# Nanobody variants at the surface of a VapC family toxin

The surface covered by this nanobody belongs to a bacterial VapC family toxin of a type II toxin-antitoxin system. It comprises a hydrophobic patch formed mostly by helices, neighbouring loops with exposed backbone, and a scattering of charged side chains. All structures and binding outcomes below came from computation, and none was measured.

Target sequence: MVFIDTDVLSIFAKIQRLPLLFSIFNEDPINISAAVENELQAGVSKGFDFAQDIMVLHSQGRIATYYPTAVYHQFMTTLPWTLGSGERESMAICKRLSAIFVSNERRVKHHCRENGVDCVNLAEILRALWELGILLQADVRNIITEIRTKDNLKFRTTDSIFKS

Starting nanobody (VHH, 124 residues): QVQLVETGGGLVQPGGSLRLSCTASGFSFYFRDMNWVRQAPGKGLEWLSLIERIGGRTSYADSVKGRFTISRDNAKNTLYLQMNSLQPDDTAVYFCARALDSDEPGPLLTLDHWGQGTQVTVSS

Residues are numbered sequentially along each chain, without an antibody numbering scheme. In the starting design, which was the initial running best, CDR1 lay across target Phe25, Ala128 and Asp118, CDR2 met target Glu124 and Arg127, and CDR3 reached target Arg113.

## The CDR3 edge and the central patch

The S102Q replacement lengthened CDR3 Ser102, which only grazed target Arg113 and Gly116. The change seemed to hurt predicted binding badly. The variant could not be placed reliably on the target, so its contacts offered no explanation, although the position may have had little room for a longer side chain.

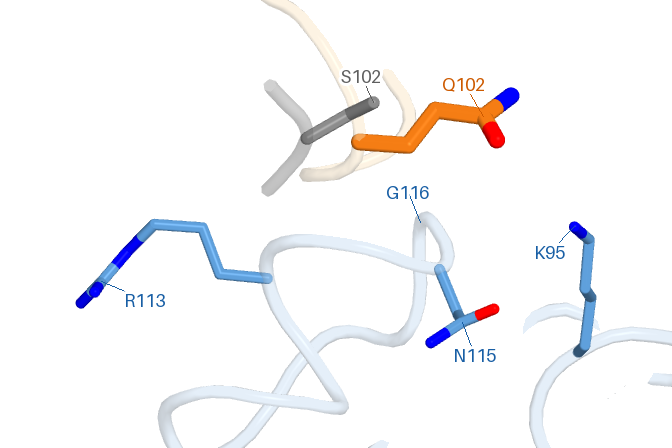
S102Q near target Arg113, Asn115 and Gly116, with the old side chain in gray, the new one in orange and target residues in blue. In every panel, a dashed line is a polar contact in that particular model; the text counts only contacts that most of the models share.

R53G and G55R were combined in CDR2. Binder Arg53 formed a salt bridge with target Glu124 and a hydrogen bond to the Cys119 backbone, despite the nearby positive charge of target Lys109; binder Gly55 brushed target Arg127 and Glu131. When the pair was tried, modelled binding dropped steeply. No dependable pose emerged, suggesting that an arginine two positions along could not stand in for the original.

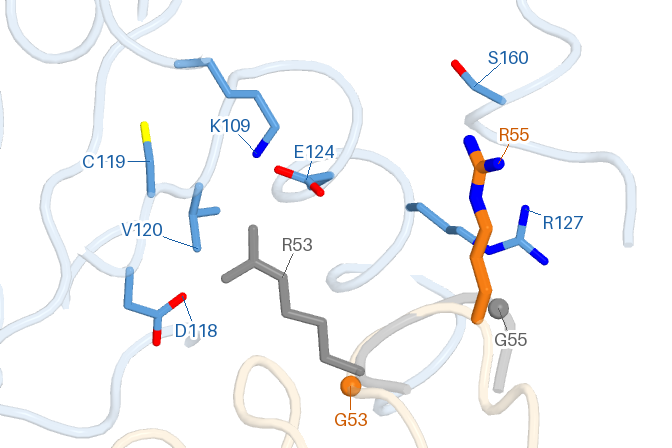
R53G and G55R with target Lys109, Cys119, Glu124 and Arg127.

Another variant paired F31Y with R53K. CDR1 Phe31 nestled against target Ile24, Phe25, Val120, Glu124 and Ala128, while binder Arg53 linked target Cys119 and Glu124. Here the replacements greatly lowered predicted binding, leaving the pose uncertain. A tyrosine hydroxyl may be costly to bury, and lysine offers fewer hydrogen bonds than arginine, but neither effect was isolated.

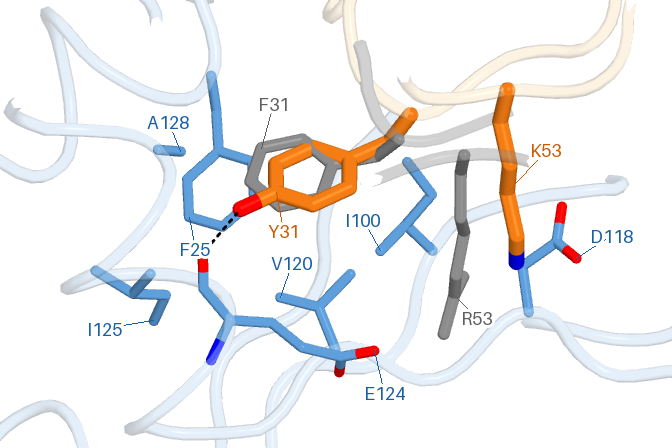
F31Y and R53K with target Phe25, Val120, Glu124 and Ala128.

S102E and D103N altered neighbours in CDR3. Binder Ser102 made only light contact, whereas Asp103 rested on target Arg113 and shared a backbone-to-backbone hydrogen bond with it. Modelled with the target, the variant was seemingly a much weaker binder. Its placement was unreliable; crowding at position 102 would agree with S102Q, though the lost charge at 103 could also have mattered.

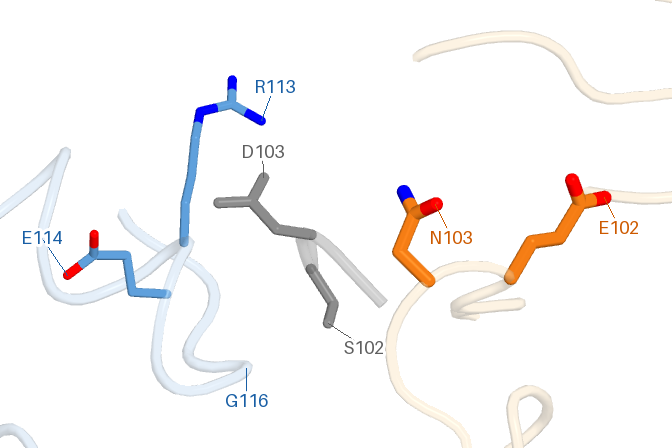
S102E and D103N, laid onto the earlier design's pose, beside target Arg113, Glu114 and Gly116.

## The surface around target Asp118

R32K and L100N were made together. CDR1 Arg32 formed a salt bridge with target Asp118 and a hydrogen bond to the Ser98 backbone, and CDR3 Leu100 skimmed target Gly116 and Asp118. The pair left predicted affinity about as it was, and the starting design remained the running best. Binder Lys32 lost the hydrogen bond but kept the salt bridge and leaned on target Ile100, while binder Asn100 stayed in light contact. Preserving the charge pair may have been sufficient.

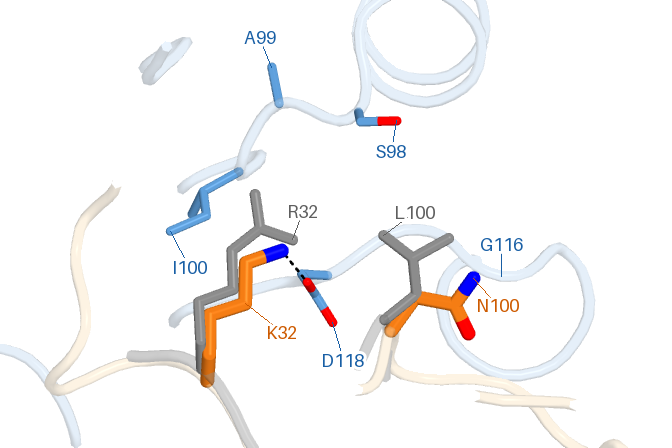
R32K and L100N with target Ser98, Ile100, Gly116 and Asp118.

L100V alone shortened the same leucine, loosely placed beside target Gly116 and Asp118. The prediction was a better binder, and it became the running best. Binder Val100 settled against target Gly116 and Val117, suggesting that a compact, branched side chain fitted this loop more closely.

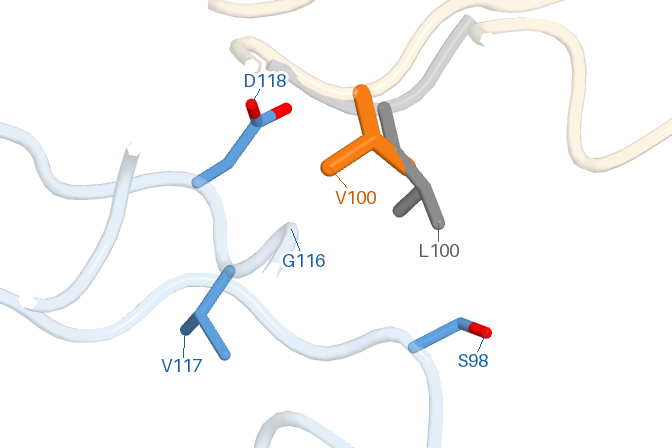
L100V with target Ser98, Gly116, Val117 and Asp118.

## The helix bearing target Glu124 and Glu131

With L100V retained, F31Y was combined with I54R. Binder Phe31 occupied the hydrophobic patch, now also touching target Ile100, and CDR2 Ile54 lay against target Glu124 and Arg127. The changes seemed to harm computed binding severely, and no credible pose resulted. Both variants containing Tyr31 thus fared poorly, although repulsion between binder Arg54 and target Arg127 was another possible cause.

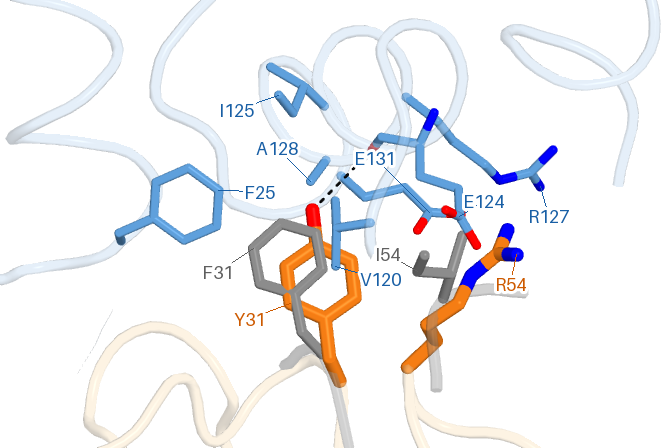
F31Y and I54R with target Phe25, Val120, Glu124 and Arg127.

R53I exchanged only the binder arginine that engaged target Glu124 and the Cys119 backbone. With isoleucine there, binding fell sharply according to the model. The complex had no well-defined arrangement, but this single replacement implicated Arg53 directly, probably because isoleucine could supply neither polar interaction.

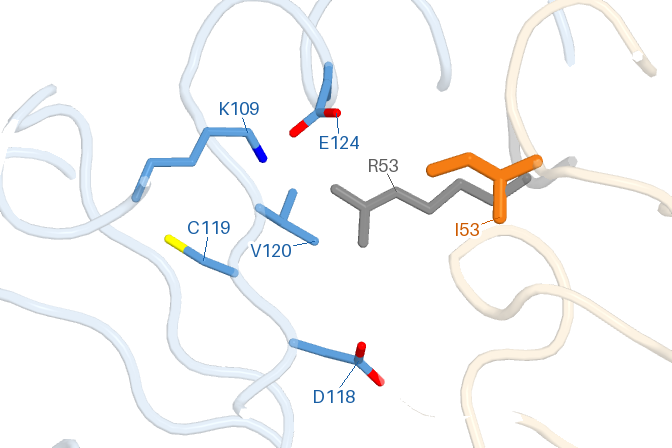
R53I with target Lys109, Cys119 and Glu124.

G55E and G106N replaced two binder glycines: Gly55 in CDR2, at the fringe of target Arg127 and Glu131, and Gly106 in CDR3, which had no persistent target contact. Here the pair raised predicted binding greatly, and both were carried forward in the running best. Binder Glu55 only brushed target Arg127, and Asn106 found no steady partner, so the contacts did not explain the gain. Longer-range attraction to Arg127 or reduced loop flexibility might have contributed.

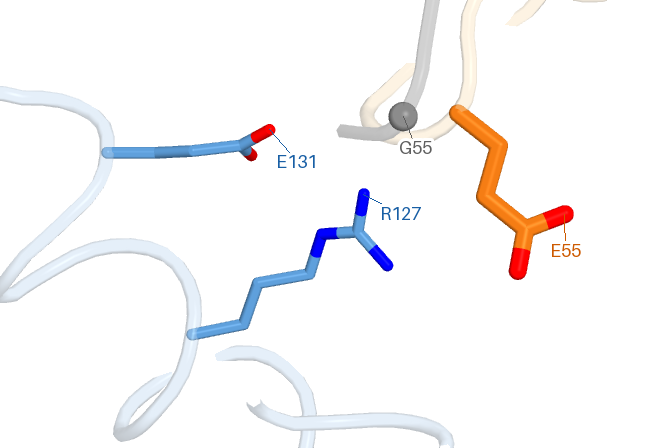
G55E with target Arg127 and Glu131.

Y30L was next paired with D103Y. CDR1 Tyr30 covered target Ala128, Glu131 and Leu132 and hydrogen-bonded to Glu131; binder Asp103 now only grazed target Arg113 and Glu114. In the modelled complex, this variant appeared to be a weaker binder. Binder Leu30 kept the hydrophobic contacts but lost Glu131, and binder Asp101 no longer packed against target Asp118. Binder Tyr103 lay against target His110, Arg113 and Glu114 and hydrogen-bonded to His110, apparently without offsetting the losses.

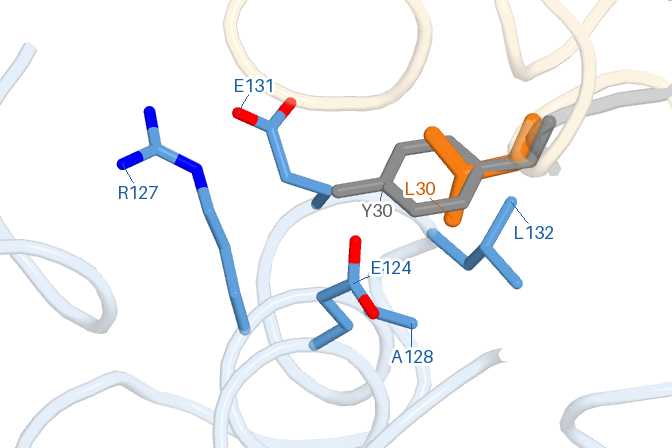
Y30L with target Ala128, Glu131 and Leu132.

## The target loops around Ser98 and Gly116

R32F and S102D replaced binder Arg32, partner of target Ser98 and Asp118, and binder Ser102, close to target Arg113 and Gly116. Together they markedly weakened predicted affinity. Binder Phe32 rested on target Ile100 and Asp118 without the salt bridge or hydrogen bond, and binder Asp102 pressed against target Gly116. Covering a carboxylate with an uncharged ring was a plausible cost, as was enlarging position 102.

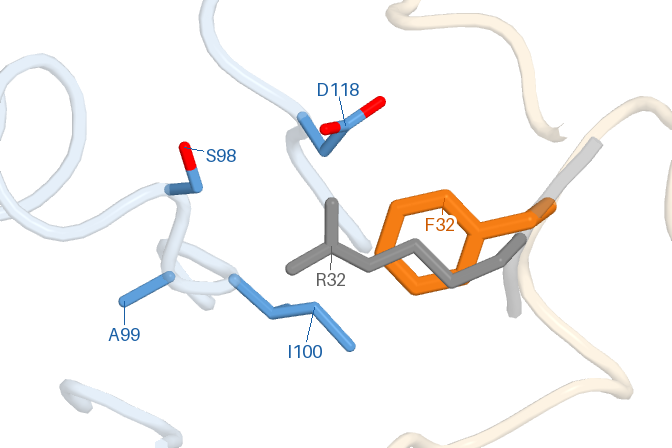
R32F with target Ser98, Ile100 and Asp118.

I54E and V100D put acids where binder Ile54 had met target Glu124 and Arg127 and binder Val100 had met target Gly116. The computed result was a far worse binder. Binder Glu54 sat near the like-charged target Glu124, and binder Asp100 scarcely reached target Ser98. Elsewhere, binder Ser28 traded its hydrogen bond to target Phe25 for packing, and target Asp118 lost its packing with binder Arg32 and its hydrogen bond with binder Asp101. Repulsion and lost hydrophobic contact may together have shifted the interface.

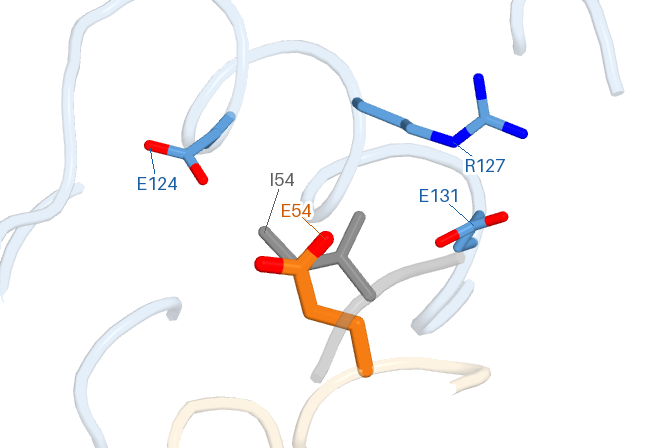
I54E with target Glu124, Arg127 and Glu131.

V100Y substituted an aromatic ring for the binder valine lying against target Gly116. The change seemed to hurt predicted binding. Binder Tyr100 still contacted Gly116, so the contacts gave no clear reason, but the result agreed with a preference for the more compact valine.

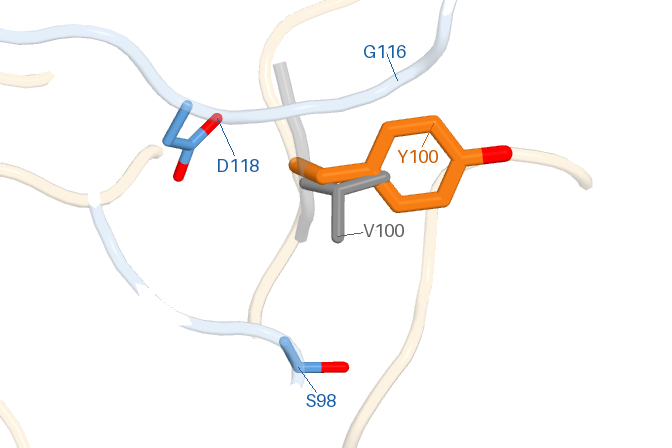
V100Y with target Ser98, Gly116 and Asp118.

## The CDR2 and CDR3 flanks

D33N neutralised CDR1 Asp33, which had no lasting target contact, while I54A trimmed the CDR2 side chain lying on target Glu124 and Arg127. When these were tried, modelled binding rose, and the variant became the running best. Binder Ala54 only skimmed target Glu131, and binder Arg32 gained packing against target Ile100. The bulk of Ile54 appeared dispensable in this setting, and removing a neighbouring acid may have helped Arg32 settle, but the credit could not be divided.

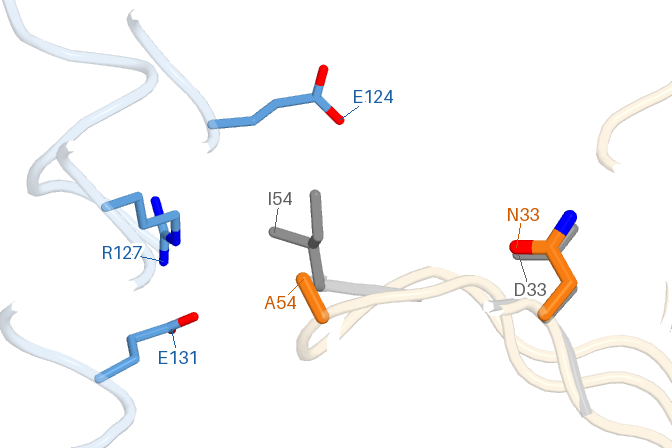
I54A and D33N with target Glu124, Arg127 and Glu131.

R98F and D103G both fell in CDR3. Binder Arg98 lightly touched target Ser98, while Asp103 now held target Arg113 through packing, a backbone hydrogen bond and a salt bridge. Here the replacements lowered predicted binding substantially. Neither new residue kept a steady contact, and binder Asp101 also lost its salt bridge to Arg113. Binder Val100 moved from target Gly116 to Ser98, and binder Arg32 lost packing against target Asp118, suggesting a wider rearrangement around CDR3.

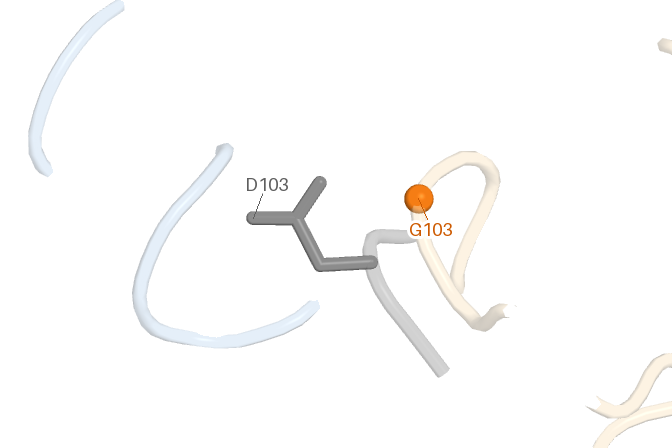
D103G, with the old binder laid onto the new pose and no target residue near enough to draw.

R53D reversed the charge of the binder residue bonded to target Cys119 and Glu124, and D112Y enlarged a CDR3 residue in marginal contact with target Ser98. The combination strongly weakened computed affinity. Binder Asp53 lost both bonds and faced the like charge of Glu124; binder Tyr112 leaned on Ser98, and binder Arg32 lost packing against target Asp118. Given R53I, the charge reversal was the likelier cause.

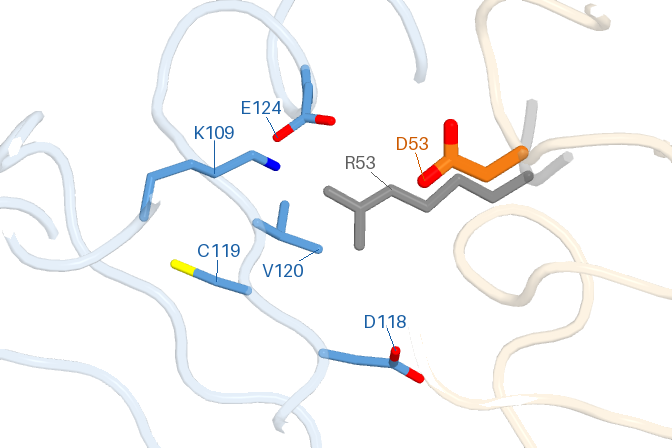
R53D with target Lys109, Cys119 and Glu124.

S102G removed the side chain of binder Ser102, whose backbone now hydrogen-bonded to target Arg113. The prediction was essentially no change in binding, and the running best kept its serine. Glycine preserved the hydrogen bond, suggesting that the backbone mattered more here than the hydroxyl.

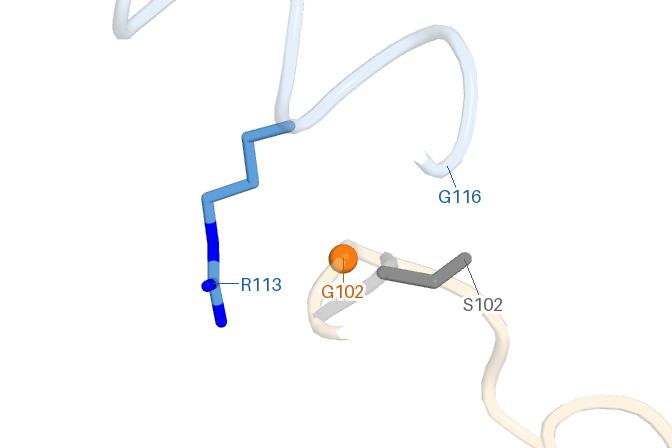
S102G with target Arg113 and Gly116.

## The whole interface

The best design overall carried D33N, I54A, G55E, L100V and G106N. It was predicted to bind far better than the starting design, with a confidently modelled interface.

Its sequence: QVQLVETGGGLVQPGGSLRLSCTASGFSFYFRNMNWVRQAPGKGLEWLSLIERAEGRTSYADSVKGRFTISRDNAKNTLYLQMNSLQPDDTAVYFCARAVDSDEPNPLLTLDHWGQGTQVTVSS

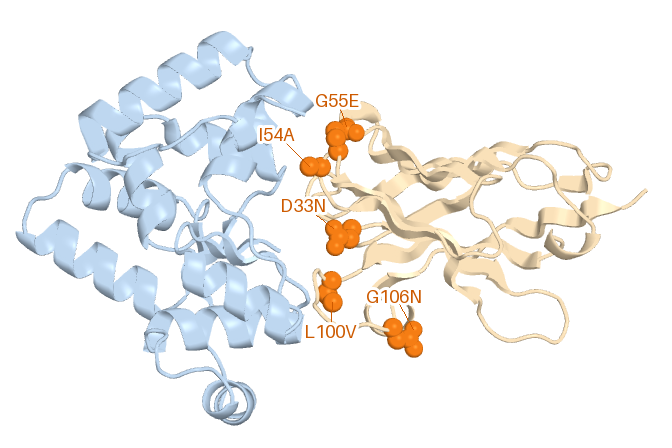
The whole complex, with the target in pale blue, the binder in pale orange and side chains that differ from the start as orange spheres.

The predictions favored a binder with aromatic residues on the hydrophobic patch and complementary charges around it. Binder Phe31 and Tyr30 covered target Phe25, Ala128 and their neighbours. Binder Arg53 paired with target Glu124, a positive residue at 32 with target Asp118, and binder Asp101 and Asp103 with target Arg113. Of these, only Arg53 was tested by a single replacement.

Beside the target's Gly116 loop, the predictions favored compact side chains: valine at binder position 100, and serine or glycine at 102. They also favored binder Glu55 with Asn106, and Asn33 with Ala54, each supported only as a pair. They argued against replacing Arg53, lengthening residue 102 or placing tyrosine at 100. Less certainly, because the evidence came from paired replacements, they disfavored leucine at 30, tyrosine at 31, charges at 54 or 100, and loss of the charges at 32 or 103.